Mutations in a minibinder against a sodium ABC transporter ATP-binding protein

The target was the sodium ABC transporter ATP-binding protein from a Planctomycetota bacterium.

Target sequence: MLILSDVAKRFYDPGRGPVAAVDGIDLTLDAGVVALVGANGAGKSTLLRLIATLMKPDHGRITVAGIDAVAEPAAVRRTLGYLSTTTRLWPRLTVAEVLQLAGGFHGLTGDLLAERTAAVAETFGLAPILGQRVSGLSTGQAQRLGLARTLIADPDLIILDEPTTGLDVVAARAFIDSVRTIIRPGRLVLFATHIVAEVSALADRLVVLAHGQVVADGAPAAVAGDLDLAEAIHRLLSEPA

Starting minibinder sequence: MSERELKQNVFLYLFKMDQVEGQGLDEMSEEERKEALESHAEDARPFLEAIEAAGFTLEEASEKFKDDF

Computed backbone of the complex, before any changes:
């Protein structure tokens, strides 16, 4: 469970002064698949960084699985997996080595590490290429490796920050199918996207951000009302603050 | 500590610290990046301590294995 209570984050930019990136967000997310949608500058990245404990809020409270994220950020980080397109994959390592080293970070050793490595490799279709170097992977293979690495320690909270960016249509579909394999009771999958088809394909709940605030929160059909989902989202994002 | 174990500790430290940089924080100031790196360094502390126990600074150990990654 993820709980945000009156969470705010402002940045000081020497050229611009204060910028209110997140402006008093209240949000409670349970297990399931949650899509986070918003325009560039709406606060998506800032909100994900706050949840991932990369930065502290200026005020408000963030609780992840009953843990206070401001007081115990390292404990929160042990309960989550985070995938973004900017995470480095080391070009000389093999697929197996990336997975085994990531498992080592989470304290997995010996037979358990080997078992977890084999399990995620099977789940994400990497078993035939375990010996291949990262430098030789397609974009889609690298994204599946990034997801497999994120899952090595079997976390209950998974954050996917625009995970299909840079993929062609075939690779994006395959990645979405991979995400379905990690859905289970007690797990929260929170994914940021601007692609409405991904919301329709995966999400139980849609959270729409505009101007640092939650402007809609509910099942995609409830957010859409009488509109198709793409039109509903477009109207929400086009409304003035 | 074997040379293989030293290399693993170097990689695990660098991998953890790289996660902060790899999150693509365009609006983050230098001070905020420093705060984030310091917060994540606690997760990586056991790896750094192992490197130091083997008689290396992080810089020396990183240089030793720079061509392996």

All structures and binding effects described here were predicted by computation, not measured in a laboratory.

(1) Consider p.Glu32Asp, in the binder's second helix, which was predicted to improve binding. Both glutamate and aspartate formed a salt bridge with target Lys9, and the backbone of binder Phe69 gained a hydrogen bond to target Arg92. The shorter side chain may have held the same charge pair with less loss of freedom. This candidate became the baseline.

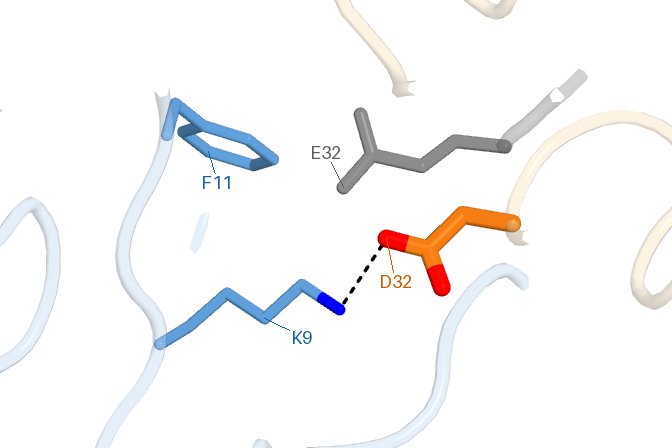
The p.Glu32Asp site, with the old side chain in gray, the new one in orange, and target Lys9 and Phe11 in blue. Dashes in these pictures mark polar contacts in a single prediction; only those that persist from model to model count as bonds in the text.

(2) The computed binding call for p.Ala36Lys, also in the second helix, was a loss. Alanine had only grazed target Leu54, and the lysine candidate could not be placed reliably on the target. A long, charged side chain probably fitted poorly so close to a leucine. The baseline was kept.

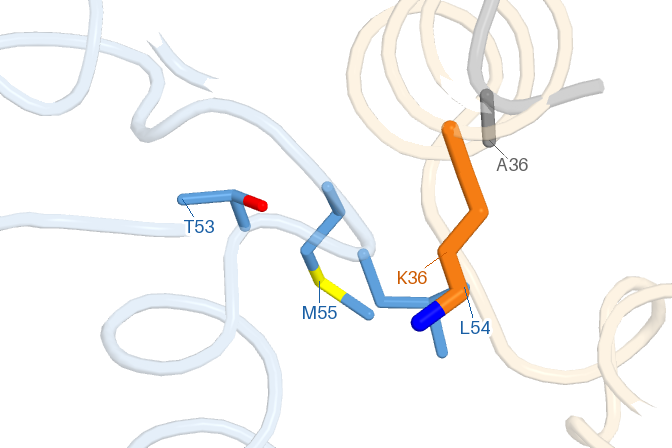
The p.Ala36Lys candidate laid onto the earlier design's pose, with target Thr53, Leu54 and Met55.

(3) The mutation p.His40Asp made predicted binding much weaker. From the second helix, histidine had rested against target Leu54 and Arg77, whereas aspartate yielded no dependable model of the complex. An acid might in principle pair with the arginine, but the ring's broad packing surface apparently mattered more. Histidine stayed.

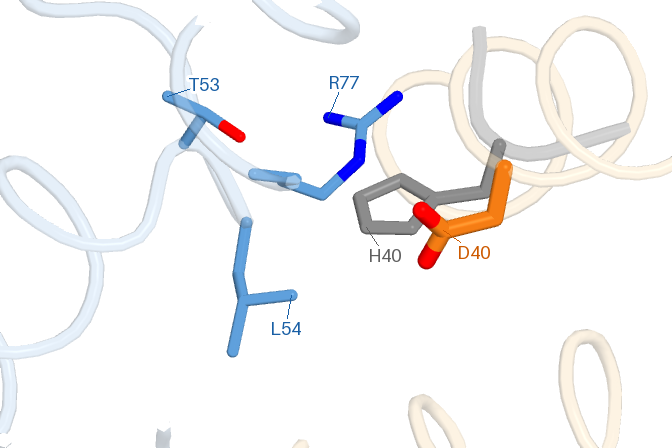
The p.His40Asp site, with target Thr53, Leu54 and Arg77.

(4) What p.Phe47Ile did to modelled binding, relative to the baseline, was reduce it. This second-helix phenylalanine had lain against target Phe105, and with isoleucine the binder's placement became uncertain. Hydrophobicity alone seemed insufficient, since a short, branched side chain lacks the reach and flat face of a ring. The mutation was dropped.

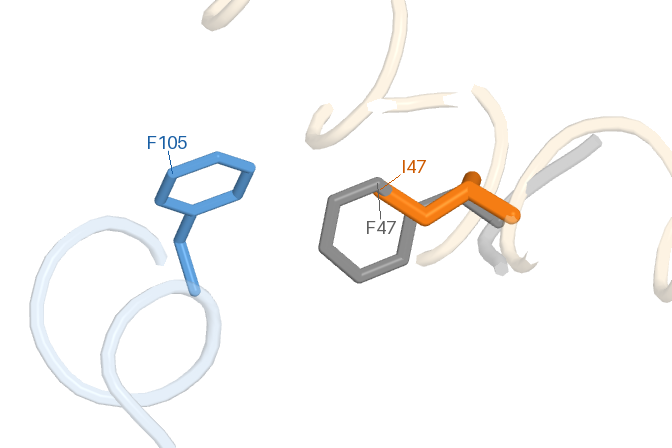
The p.Phe47Ile site, with target Phe105.

(5) Consider p.Gln23Met, in the first helix, which was predicted to improve binding greatly. Methionine kept glutamine's packing against target Leu54 and Tyr82 and its backbone hydrogen bond to Arg49, but gave up hydrogen bonds to target Ser84 and Thr87. Elsewhere, binder His40 gained a hydrogen bond to target Arg77, while binder Phe15 lost contact with target Trp90 and binder Phe69 lost its backbone bond to target Arg92. A flexible, nonpolar side chain plausibly suited the leucine and tyrosine better than an amide, which is costly to remove from water. This candidate became the baseline, with Asp32 retained.

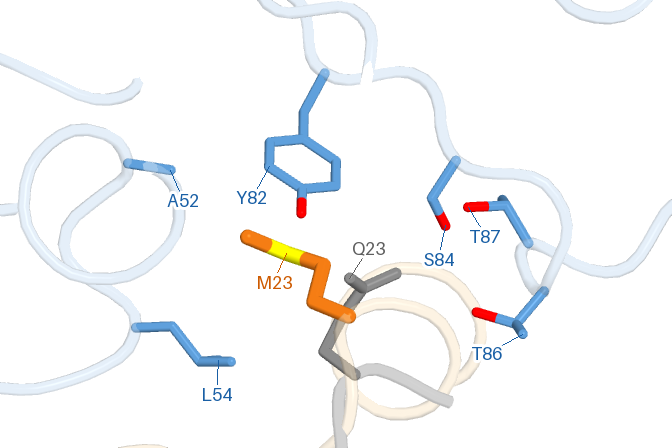
The p.Gln23Met site, with target Leu54, Tyr82, Ser84 and Thr87.

(6) The computed binding call for p.Phe47Asn was a large loss. Unlike the ring that had met target Phe105, asparagine found no lasting partner. Binder Asp18 also lost a hydrogen bond to target Trp90, and binder Leu25 left target Leu54. Binder Asp43 gained contacts with target Ala74 and Arg78, while binder Lys16 now lay near Arg78 instead of Arg77. Together with the isoleucine result, this suggested that the aromatic contact helped seat the binder. Phe47 was retained.

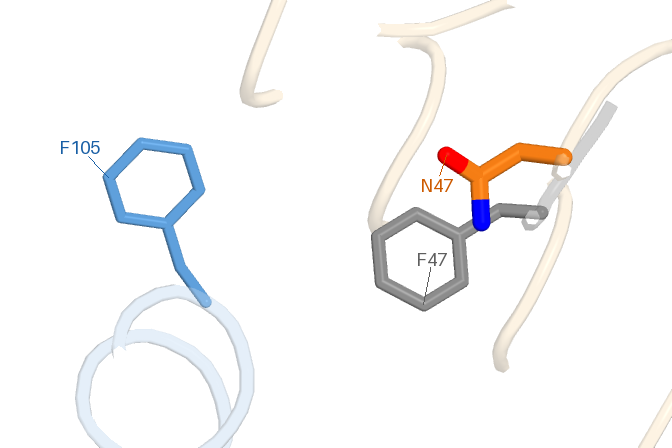
The p.Phe47Asn site, with target Phe105.

(7) The mutation p.Phe69Asp, at the binder's C-terminus, made predicted binding much weaker. Phenylalanine had leaned on target Trp90, and no trustworthy bound arrangement emerged with aspartate. A small carboxylate was probably unable to cover the tryptophan's broad ring. The baseline stood.

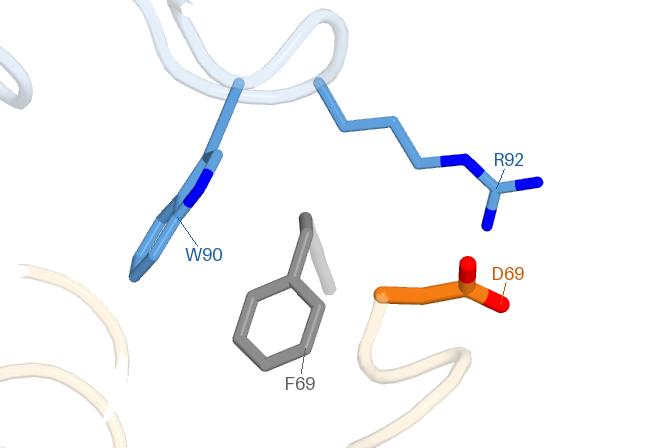
The p.Phe69Asp candidate laid onto the earlier design's pose, with target Trp90 and Arg92.

(8) What p.Leu14Phe did to modelled binding was essentially nothing. Leucine and phenylalanine each packed against target Trp90 from the first helix. Either hydrophobic side chain appeared adequate, with no evident reward for the larger ring, and the baseline kept leucine.

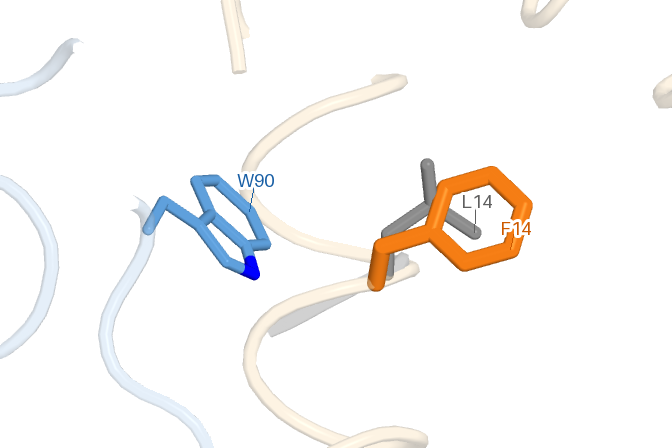
The p.Leu14Phe site, with target Trp90.

(9) Consider p.Gln19Ile, in the first helix, which was predicted to worsen binding greatly. Glutamine had made only glancing contact with target Thr87, yet the isoleucine candidate had no well-defined position on the target. So faint a contact did not explain the size of the loss, although the site may have been intolerant of a branched, nonpolar residue. Glutamine stayed.

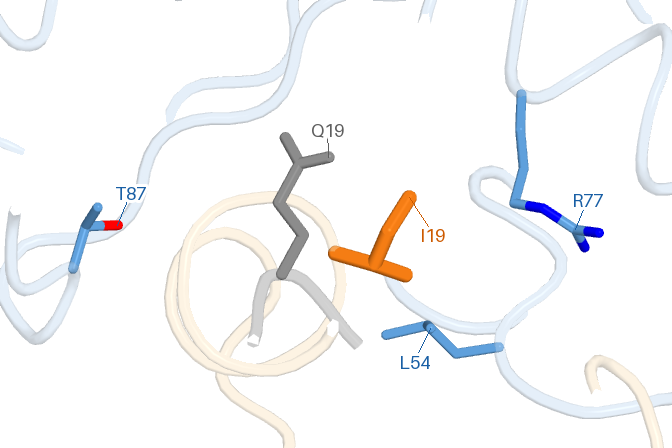
The p.Gln19Ile site, with target Leu54, Arg77 and Thr87.

(10) The computed binding call for p.Leu12Thr was a large loss. This first-helix leucine had spanned target Leu101 and Phe105, but threonine reached only Phe105. Binder His40 also lost its hydrogen bonds to target Arg77 and the backbone of Thr53. The smaller, more polar residue probably left the hydrophobic patch incompletely covered, and it was not carried forward.

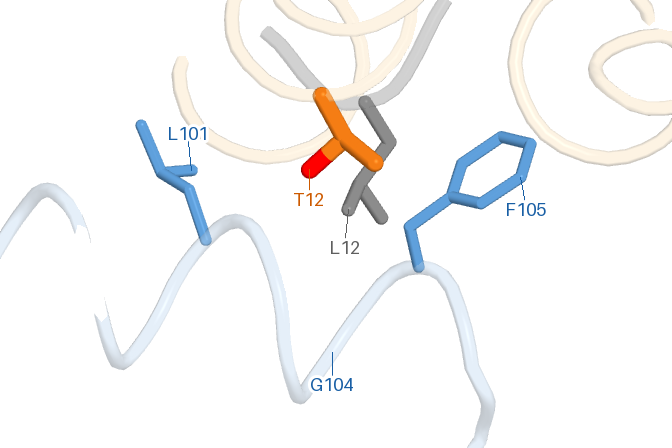
The p.Leu12Thr site, with target Leu101, Gly104 and Phe105.

(11) The mutation p.Lys16Met, in the first helix, made predicted binding weaker. Methionine preserved the packing against target Phe105 and removed a positive charge near target Arg77, which might have been expected to help. However, binder Phe15 traded target Arg149 for Trp90, and binder His40 lost its hydrogen bonds to target Thr53 and Arg77. These shifts may have outweighed both the relief of repulsion and new hydrogen bonds from binder Gln19 to target Arg149 and the Arg88 backbone. Lysine was kept.

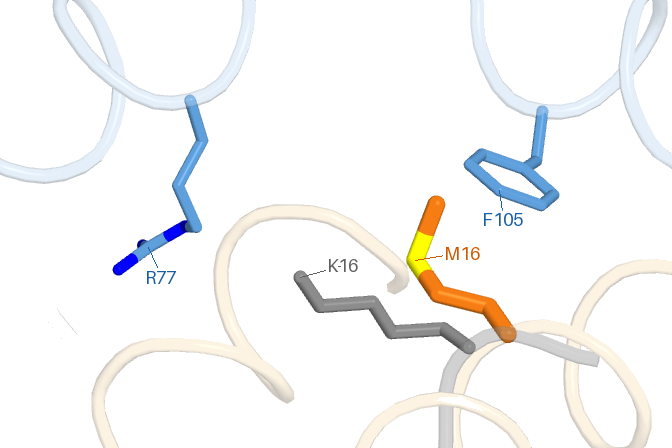
The p.Lys16Met site, with target Arg77 and Phe105.

(12) What p.Asp67Ile, in the third helix, did to modelled binding was reduce it. The aspartate's backbone had hydrogen-bonded to target Arg92, whereas isoleucine made no persistent contact. Binder Phe15, Gln19 and Asp43 gained packing, but hydrogen bonds were lost from binder Gly22 to target Ser84 and from binder His40 to target Thr53 and Arg77. Because the original contact used the backbone, the side chain's role was probably indirect. The baseline was unchanged.

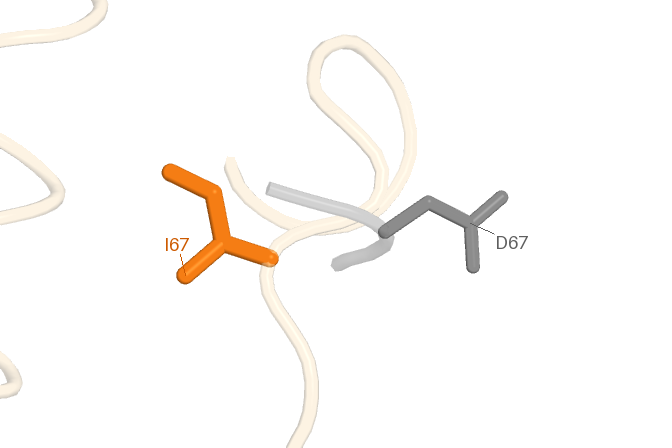
The p.Asp67Ile site, with the old binder laid onto the new pose and no target residue close enough to be drawn.

(13) Consider p.Asp67Leu, which was predicted to worsen binding greatly. The backbone bond to target Arg92 again disappeared, as did the hydrogen bonds of binder His40. Neighboring binder Asp68 picked up packing and a salt bridge with Arg92, and binder Gln19 met target Arg149, evidently without compensating. Both hydrophobic replacements suggested that aspartate helped position this end of the binder near a positively charged target loop. Asp67 remained.

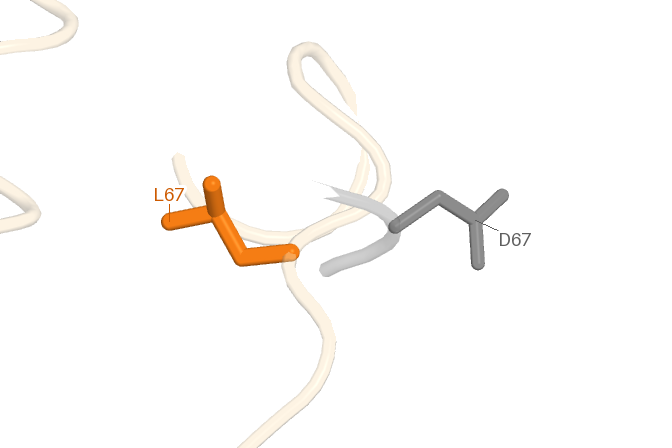
The p.Asp67Leu site, with the old binder laid onto the new pose and no target residue near enough to appear.

(14) The computed binding call for p.Phe69Arg was a gain. Arginine preserved the packing against target Trp90 and added a backbone-to-backbone hydrogen bond with target Arg92, while binder Glu27 gained packing against target Arg49. Arginine's long chain and flat, cationic tip can lie favorably on an aromatic ring, which may have offset the like charge of nearby target Arg88. This candidate became the baseline.

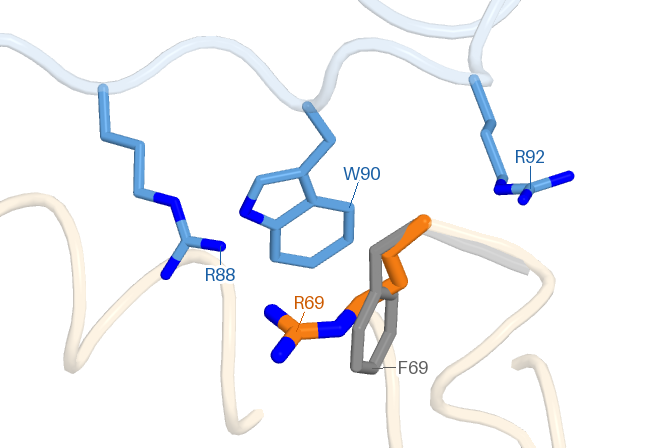
The p.Phe69Arg site, with target Arg88, Trp90 and Arg92.

(15) The mutation p.Met23Ile made predicted binding much weaker. Methionine had nestled against target Leu54 and Tyr82, with its backbone bonded to target Arg49, but isoleucine gave no reliable complex. Glutamine and methionine are both longer and unbranched near the backbone, so the site seemed to select for shape as well as nonpolar character. Methionine stayed.

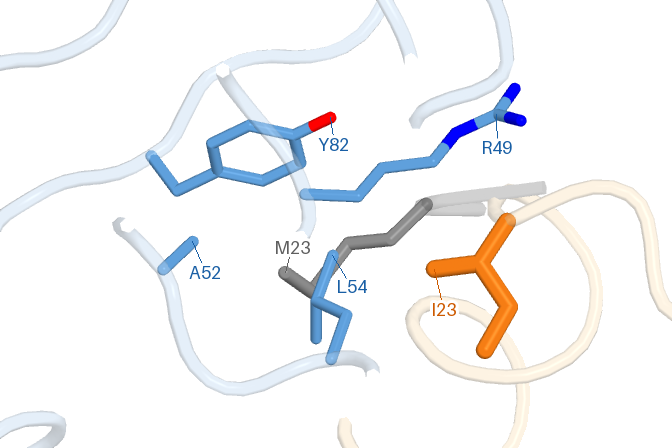
The p.Met23Ile site, with target Arg49, Ala52, Leu54 and Tyr82.

(16) What p.Phe15Tyr did to modelled binding was essentially nothing. From the first helix, either ring contacted target Leu101, Ala102, Phe105 and Arg149. The added hydroxyl appeared to be accommodated without finding a hydrogen-bonding partner on the target, and the baseline kept phenylalanine.

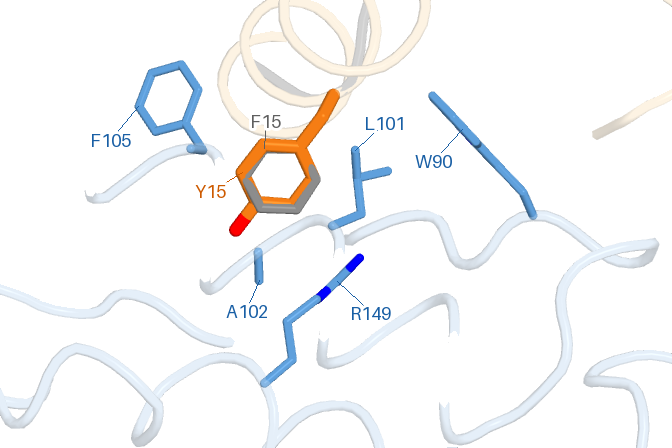
The p.Phe15Tyr site, with target Trp90, Leu101, Ala102, Phe105 and Arg149.

(17) Consider p.Arg69Tyr, which was predicted to worsen binding greatly. Tyrosine still touched target Trp90, but the backbone pairing with target Arg92 was lost, along with the packing of binder Glu27 against target Arg49. As with phenylalanine, covering the tryptophan apparently supplied only part of what arginine offered. Arginine was retained.

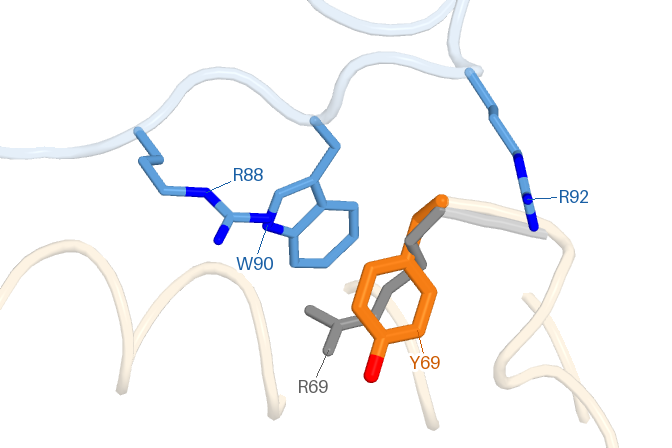
The p.Arg69Tyr site, with target Arg88, Trp90 and Arg92.

The best design overall was candidate 14, which combined p.Gln23Met, p.Glu32Asp and p.Phe69Arg. Its predicted binding was far better than that of the starting design, and its interface was modelled with confidence.

Final sequence: MSERELKQNVFLYLFKMDQVEGMGLDEMSEEDRKEALESHAEDARPFLEAIEAAGFTLEEASEKFKDDR

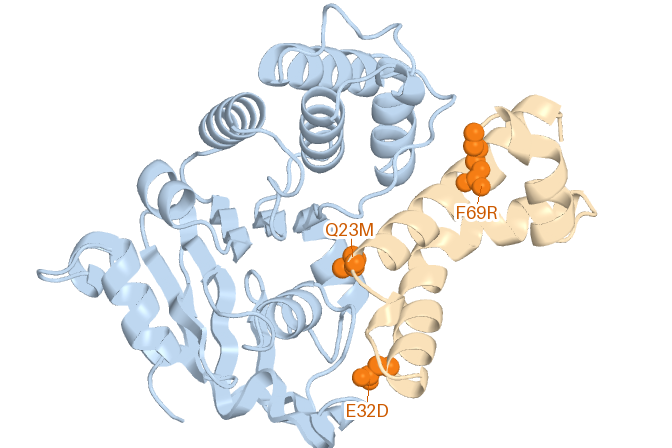
The whole final complex, with the target in pale blue, the binder in pale orange, and the side chains that differ from the start as orange spheres.

For this target, the predictions favored substantial hydrophobic side chains over the surface formed by target Trp90, Leu101 and Phe105. Binder Phe11, Leu12, Leu14, Phe15 and Phe47 supplied them, with phenylalanine tolerated at position 14, tyrosine tolerated at 15, and the aromatic ring preferred at 47. Around target Leu54 and Tyr82, they favored a flexible methionine at binder position 23, with a small alanine at 36 and histidine at 40 also meeting Leu54.

Acidic binder residues met the target's positive charges: Asp18 paired with target Arg88, Glu27 with Arg49, Asp43 with Arg77, and Asp32, preferred over glutamate, with Lys9. At the binder's C-terminal end, the predictions favored aspartate at 67 and arginine at 69, both bonding through their backbones to target Arg92 while the arginine covered Trp90.

The binder substitutions to avoid, on these predictions, were isoleucine at 19 or 23, threonine at 12, lysine at 36, isoleucine or asparagine at 47, aspartate at 40 or 69, and isoleucine or leucine at 67. Charge alone was a poor guide, since binder Lys16 was favored over methionine, and Arg69 over the aromatic alternatives, even though each lay near a target arginine.